Side-chain changes in a minibinder designed against cingulin

The target is cingulin from Bacilli, and the sequence used may be a single domain of the protein: MALIDIIEKQLADTQRKISDLDDAYHHSCCQFEEKLDDLSVRKNKIINMLQETYDAVEYDLRYSNDSSDMMTLNRILDSYHDDLEQAYHKEYYALSAQEEEYRANYIRQRSEHELTFEELQREKKRELMK

The binder is a 92-residue miniprotein that starts as: SKIPPVLAVPRAAINAFKSGEISSDLAGEAIDFAYILRKAEEVRLEKVEETDDSEIYDIYAKKDGKYYRARLERDKETDRYEVLSVEEVEEQ

A model of the two together, with the target as the first chain:
């Protein structure tokens, strides 16, 4: 096998590695977006449940003259809402950190393959000048 | 107690959201029951048992010709509720 044929094979292999990385990263981005959407939908369902619970209990209390029951209800549901938001943010940032790490690794690996491709192109040019 | 047992349902849903795995089937049932309660034709609450440390409640709901029961446990010391079961039942 001629040296130029070996270099061409290495160029093709390097291009295939870049293409495979791009495809994997696209898939990772899609999965990340799906996970964030699912997290948001689940949070919103619970927010709606909290509102419905408040409405049901407020209806039962509306003919009461004891405002401490409404204050207690508001305090509990505010606590529930805060707990939910904190849990949402914790998971959101965990998912975001995972994707950021994936992206950093992707950029590094892609850059390494690009440099290899450039080196092979220069080697090919030198060989053709002979 | 001034705190209605119905608050146990959203509490269970938040706990399932936080854990991801623990009680996820039961948390799913509790979330589904909360949506049934939203559009229920009839809702009834019963206290079915009380011990020194806890109270047990049943919430019954009728929706679309079907009857449902959620069984809840209240811890008297902490005033926290847990969903013990959610199931379709015969007319009560």
């Amino acid at each position: 096998m001629a040296l130029i044929d070996i270099i061409e094979k290495q160029l093709a292999d390097t291009q295939r590695k870049i293409s495979d990385l791009d495809d994997a990263y696209h898939h990772s981005c899609c999965q990340f977006e799906e996970k964030l959407d699912d997290l948001s939908v689940r949070k919103n369902k619970i927010i709606n449940m909290l509102q419905e619970t408040y409405d049901a209990v407020e209806y039962d209390l509306r003919y009461s003259n004891d405002s401490s029951d409404m204050m207690t209800l508001n305090r509990i549901l505010d606590s529930y809402h805060d707990d939910l938001e904190q849990a949402y943010h914790k998971e959101y940032y965990a998912l975001s950190a995972q994707e950021e790490e994936y992206r950093a690794n992707y950029i590094r690996q892609r850059s390494e393959h690009e440099l290899t491709f450039e080196e092979l192109q220069r080697e090919k040019k030198r060989e053709l000048m002979k | 107690s001034k705190i209605p047992p119905v608050l146990a349902v959203p509490r269970a849903a938040i706990n399932a959201f936080k854990s991801g795995e623990i009680s996820s089937d039961l948390a799913g049932e509790a979330i589904d029951f909360a949506y049934i309660l939203r559009k229920a034709e009839e809702v009834r609450l019963e206290k079915v048992e009380e011990t020194d440390d806890s109270e047990i409640y049943d919430i019954y709901a009728k929706k679309d010709g079907k009857y449902y029961r959620a069984r809840l446990e209240r811890d008297k010391e902490t005033d926290r509720y847990e969903v013990l079961s959610v199931e379709e039942v015969e007319e009560q």

The site lies on helical stretches of the target, from Leu39 to Asp60 and from Leu73 to Tyr88, and mixes hydrophobic, polar and charged side chains. All structures and outcomes here are predictions from a structural model, plausible but untested by experiment. Each variant is built from, and compared with, the best design so far, called the template. Mutations always refer to the binder. The first template is the starting design, which the model cannot place reliably on the target.

Lys2Gly/Ile14Met, both in the binder's first helix, gives a predicted loss. Glycine removes a charge and tends to weaken helices, while methionine is more flexible than isoleucine. Neither design has a dependable pose, so contacts cannot explain the result.

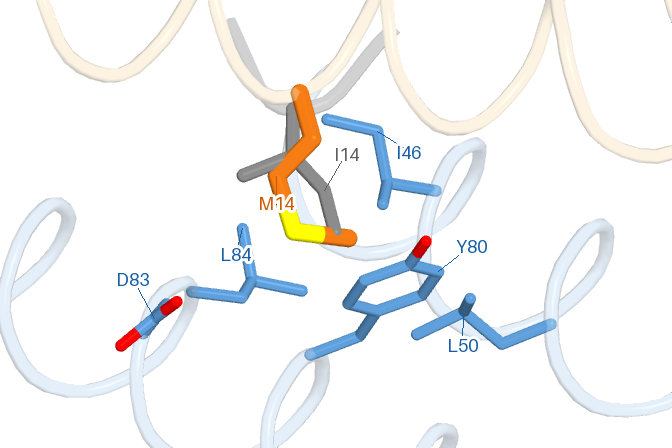
Ile14Met, with the old side chain in gray, the new one in orange and target Ile46, Leu50, Tyr80, Asp83 and Leu84 in blue. In every panel, a dashed line is a polar contact in that particular model; some don't hold up in repeat predictions, and the text doesn't count them.

Leu7Glu/Ile31Leu is also a predicted loss. It puts a charge in place of a hydrophobic side chain in the first helix and reshapes another in the second. The binder's placement remains uncertain, and so does the cause.

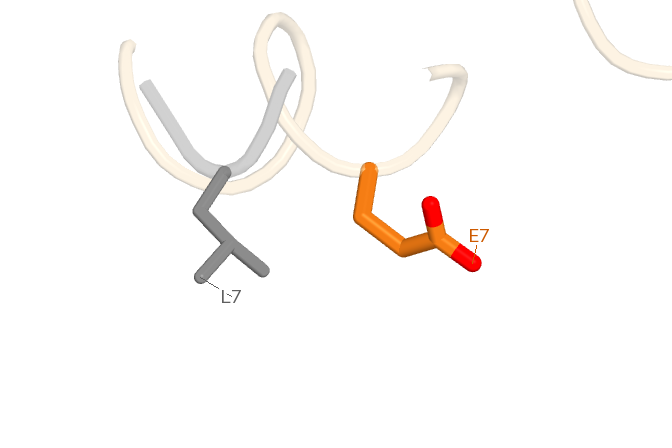
Leu7Glu, with the old binder laid onto the new pose and no target residue near enough to draw.

For Pro10Gly/Tyr35Phe the model predicts a loss. The first helix trades one poor helix former for another, and the second loses a hydroxyl group. There is still no settled interface to interpret, and the starting design remains the template.

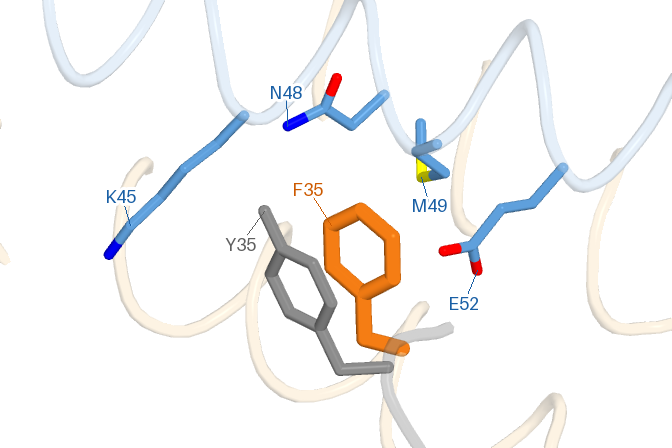
Tyr35Phe beside target Lys45, Asn48, Met49 and Glu52.

Pro10Asn/Ala27Phe produces a large predicted gain and becomes the template. The binder now adopts a defined pose. Its Asn10 hydrogen-bonds to target Thr53 and lies against Met49, Leu50 and Tyr80, while Phe27, in the second helix, rests on target Arg42 and Ile46. Asparagine restores the backbone NH that proline lacks and offers a partner to a hydroxyl in hydrophobic surroundings, and phenylalanine covers surface beyond the reach of alanine. Both may help, but their shares cannot be separated.

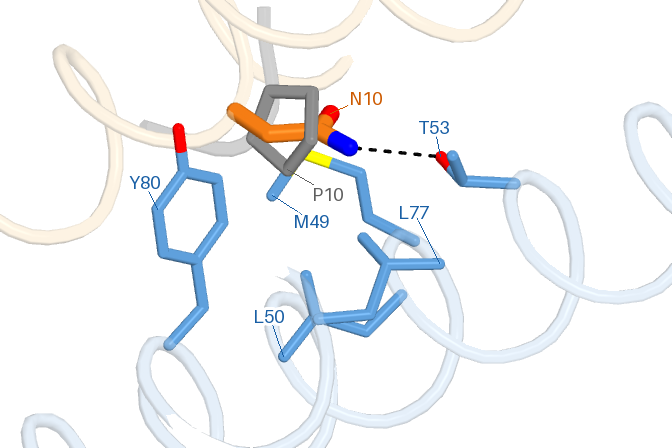
Pro10Asn among target Met49, Leu50, Thr53, Leu77 and Tyr80.

Ala13Arg/Ala34Leu brings a large predicted loss. In the template both alanines, one from each helix, sit against target Met49, and once they are enlarged the binder no longer docks reliably. There is probably little spare room around this methionine.

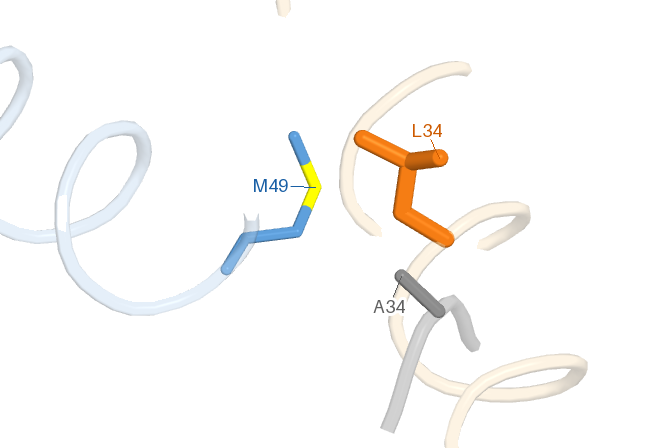
Ala34Leu near target Met49, with the variant laid onto the earlier design's pose.

With Leu7Trp/Arg38Lys the predicted loss is again large. Binder Leu7 normally touches target Leu73 and Ile76. Arg38, in the second helix, forms a salt bridge with target Glu52, hydrogen-bonds to its backbone and contacts Ala56. The variant has no trustworthy pose. Tryptophan may be too bulky for the leucine's place, or lysine may fail to reproduce arginine's hydrogen bonding despite having the same charge.

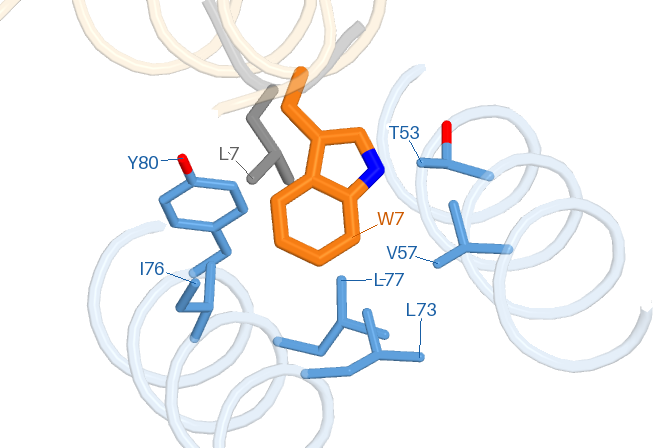
Leu7Trp with target Thr53, Val57, Leu73, Ile76, Leu77 and Tyr80.

Arg11Gln/Tyr35Arg yields a large predicted gain and is carried forward. Gln11 lies against target Tyr80, as the arginine did, whereas Arg35 gives up the tyrosine's contact with target Glu52 and finds no lasting partner. Elsewhere, binder Asn10 now packs against target Thr53, and the backbone of binder Phe17 hydrogen-bonds to target Arg42. The first helix may be seated better, but the contacts of the mutated residues do not explain so large a change.

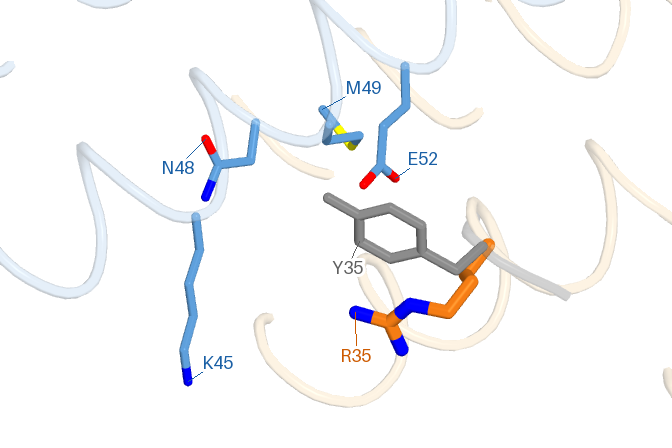
Tyr35Arg beside target Lys45, Asn48, Met49 and Glu52.

Ala34Leu/Arg38Phe leads to a large predicted loss. The template has Ala34 against target Met49 and Arg38 in a salt bridge with target Glu52, while the variant cannot be placed with confidence. Phenylalanine cannot pair with a charge, and leucine may crowd the methionine. Both variants containing Ala34Leu lose their pose, although neither tests it alone.

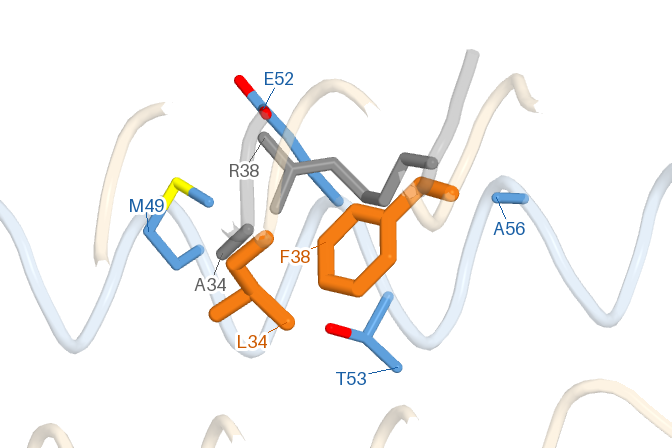
Arg38Phe and Ala34Leu with target Met49, Glu52, Thr53 and Ala56.

Leu7Val/Phe17Glu, in the first helix, causes a large predicted loss. In the template, Phe17 nestles among target Leu39, Arg42, Lys43, Ile46, Leu84, Ala87 and Tyr88. Binder Leu7 touches target Ile76 and Tyr80, and its backbone hydrogen-bonds to that tyrosine. No reliable pose survives the change. Burying a carboxylate in a mostly hydrophobic pocket is likely costly even with basic residues nearby, and the shorter valine may also fall short of leucine's partners.

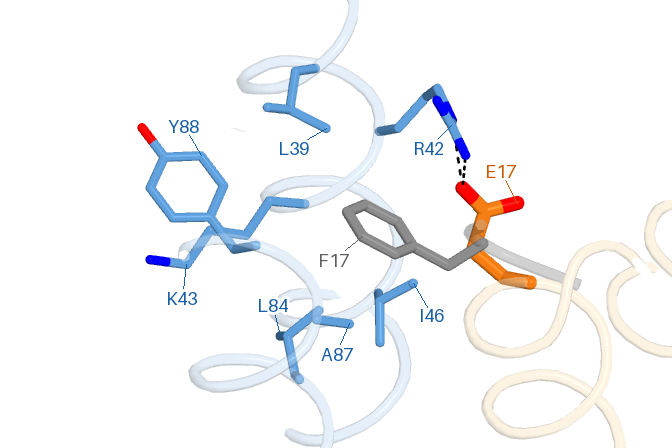
Phe17Glu among target Leu39, Arg42, Lys43, Ile46, Leu84, Ala87 and Tyr88.

Ile3Tyr/Arg38Asn gives a predicted gain, and both mutations join the template. Near the start of the first helix, Ile3 touched only target Val57. Tyr3 keeps that contact, reaches Asp60 and Leu73, and hydrogen-bonds to Asp60 and the backbone of Ala56. Binder Asn38 exchanges the salt bridge with target Glu52 for a hydrogen bond to Thr53 and packing against Thr53 and Ala56. In addition, binder Lys2 pairs with target Asp60, binder Leu7 meets target Leu73 and binder Arg35 meets target Glu52, though binder Val6 leaves target Thr53. The new polar contacts plausibly outweigh those given up, particularly as Arg35 takes over at the glutamate.

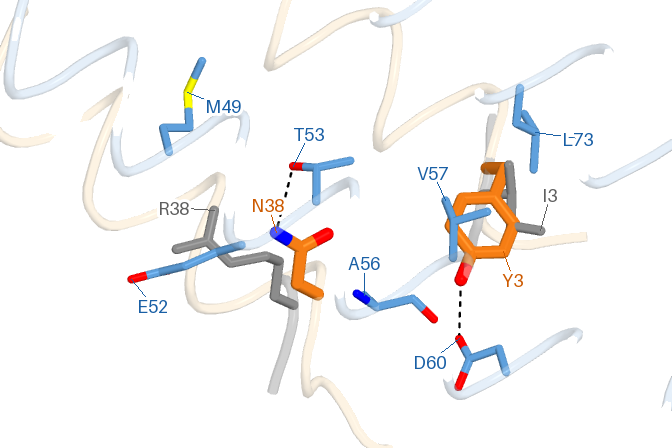
Arg38Asn and Ile3Tyr with target Met49, Glu52, Thr53, Ala56, Val57, Asp60 and Leu73.

Tyr3Ile/Phe27Ala, which restores two starting residues, results in a predicted loss. Ile3 touches target Leu61 and Leu73 but lacks the tyrosine's hydrogen bonds. Ala27 makes no consistent contact where phenylalanine covered target Arg42, Lys45 and Ile46. The binder also loses the Lys2 salt bridge, the Phe17 backbone hydrogen bond and the contact of Leu7 with target Leu73. Added packing of binder Val6 on target Thr53 and binder Arg35 on target Met49 apparently does not compensate. At least one of the two aromatic residues seems useful, although the binder still docks without them.

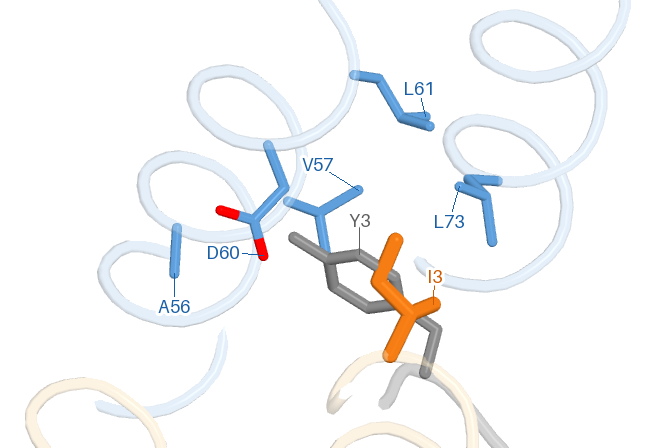
Tyr3Ile near target Ala56, Val57, Asp60, Leu61 and Leu73.

Asn10Gly/Gln11Ile shows a large predicted loss. Both original residues contact target Tyr80, and Asn10 also touches target Met49 and hydrogen-bonds to Thr53. Without them the pose becomes uncertain. Glycine has no side chain to make that bond and may loosen the helix, though the branched isoleucine could also contribute.

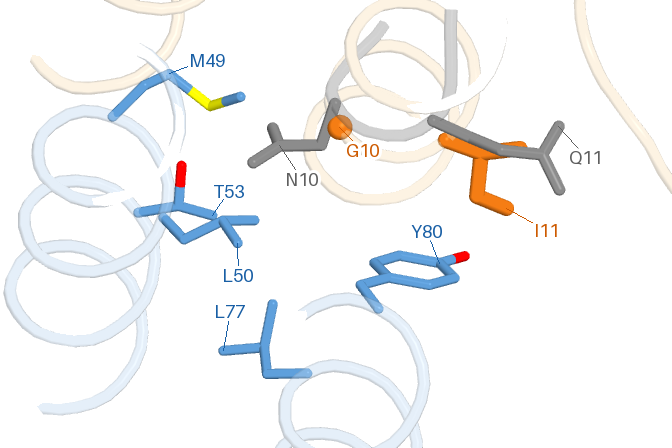
Asn10Gly and Gln11Ile with target Met49, Leu50, Thr53, Leu77 and Tyr80.

For Asn10Tyr/Arg35Lys, a large loss is predicted. Tyr10 keeps asparagine's partners, including the hydrogen bond to target Thr53, and adds Leu50 and Leu77. Binder Lys35 preserves arginine's salt bridge with target Glu52. Further along, however, binder Lys2 loses its salt bridge with target Asp60, and binder Tyr3 picks up target Met70 while losing its bond to Ala56 and its packing on Asp60. The larger ring may displace the start of the first helix, so that extra local contact comes at a cost elsewhere.

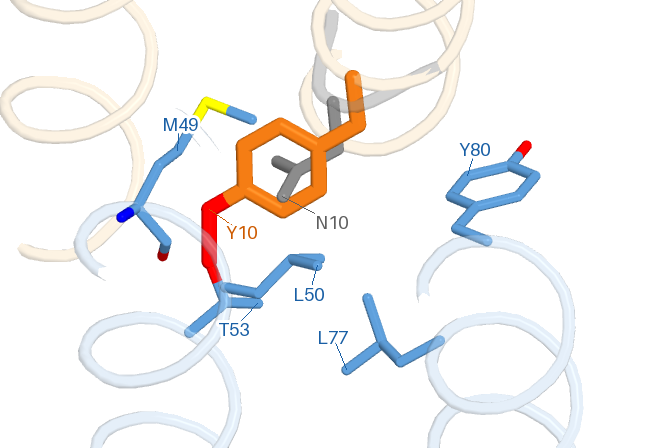
Asn10Tyr among target Met49, Leu50, Thr53, Leu77 and Tyr80.

Gln11Val/Phe17Leu likewise incurs a large predicted loss. Val11 still touches target Tyr80, and Leu17 occupies the phenylalanine's pocket, but without reaching target Leu84 or keeping the backbone hydrogen bond to Arg42. Binder Leu7 loses its contact with target Leu73 and its bond to Tyr80, and binder Asn10 no longer packs against target Thr53. New links run from binder Ile14 to target Asp83 and from the backbone of binder Ile22 to target Arg42. An underfilled pocket, or valine's weak preference for helices, may shift the first helix.

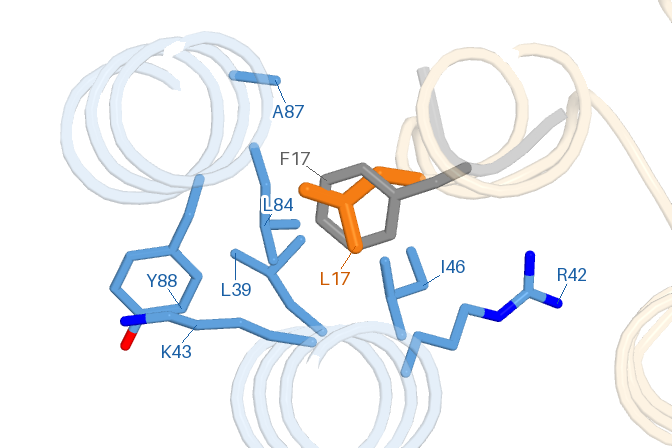
Phe17Leu among target Leu39, Arg42, Lys43, Ile46, Leu84, Ala87 and Tyr88.

Ala13Glu/Ile31Glu registers a large predicted loss. Both original residues touch target Met49, and Ile31 also touches target Ile46. The binder moves to a different pose, in which Glu13 has no stable partner and Glu31 retains only Ile46. This hydrophobic patch probably offers too little in return for stripping water from carboxylates.

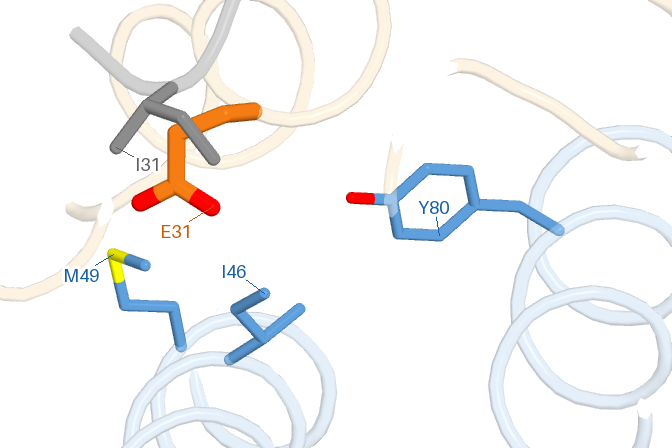
Ile31Glu near target Ile46, Met49 and Tyr80, with the old binder laid onto the new pose.

Lys18Arg/Glu82Lys leaves the prediction essentially unchanged and is not adopted. Arg18 keeps lysine's contact with target Ala87 and adds a salt bridge to Asp83. Binder Ile14 also reaches that aspartate, while the backbone hydrogen bond of binder Phe17 disappears. Position 82, on the binder's fourth strand, makes no persistent target contact in either form. The changes may cancel, or a salt bridge at the edge of the site may be worth little.

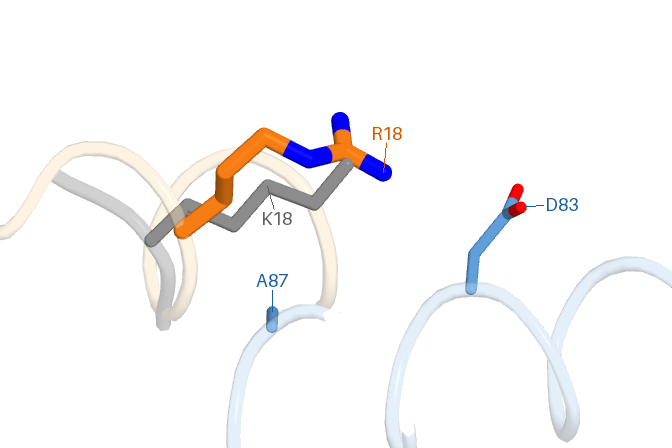
Lys18Arg beside target Asp83 and Ala87.

The best design overall carries Ile3Tyr/Pro10Asn/Arg11Gln/Ala27Phe/Tyr35Arg/Arg38Asn. It has a confidently modelled interface and represents a large predicted gain over the start. Its sequence is: SKYPPVLAVNQAAINAFKSGEISSDLFGEAIDFARILNKAEEVRLEKVEETDDSEIYDIYAKKDGKYYRARLERDKETDRYEVLSVEEVEEQ

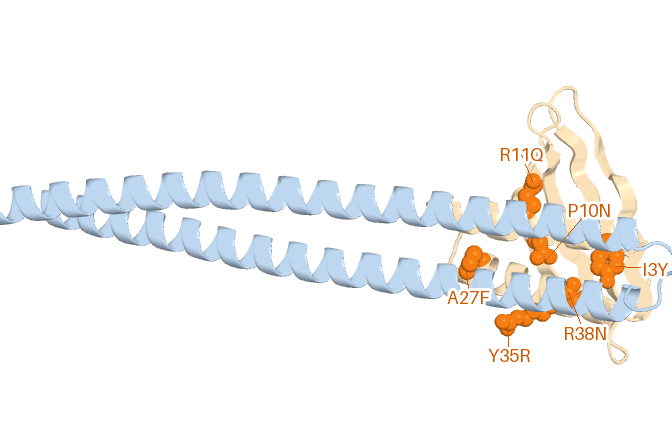
The final complex, with the target in pale blue, the binder in pale orange and side chains that differ from the start as orange spheres.

The predictions favor a binder that lays hydrophobic side chains from two helices along this site, although mutations were made in pairs and individual roles remain inferences. Binder Phe17 fills the pocket bounded by target Leu39, Ile46, Leu84 and Tyr88, and binder Leu7 covers the stretch from target Leu73 to Tyr80. Binder Ile14, Phe27 and Ile31 gather around target Ile46, and small residues at binder positions 13 and 34 leave room for target Met49.

The favored polar groups have specific partners. Compact asparagines at binder positions 10 and 38 hydrogen-bond to target Thr53, binder Tyr3 and Lys2 engage target Asp60, and the neutral binder Gln11 lies against target Tyr80. Binder Arg35 and Arg80 pair with target Glu52 and Asp83, respectively. The predictions disfavor variants with acidic residues at binder positions 7, 13, 17 or 31, with extra bulk at 7, 10, 13 or 34, or with smaller side chains at 3, 7, 10, 17 or 27. Added contacts are expected to help only when the rest of the interface stays in place.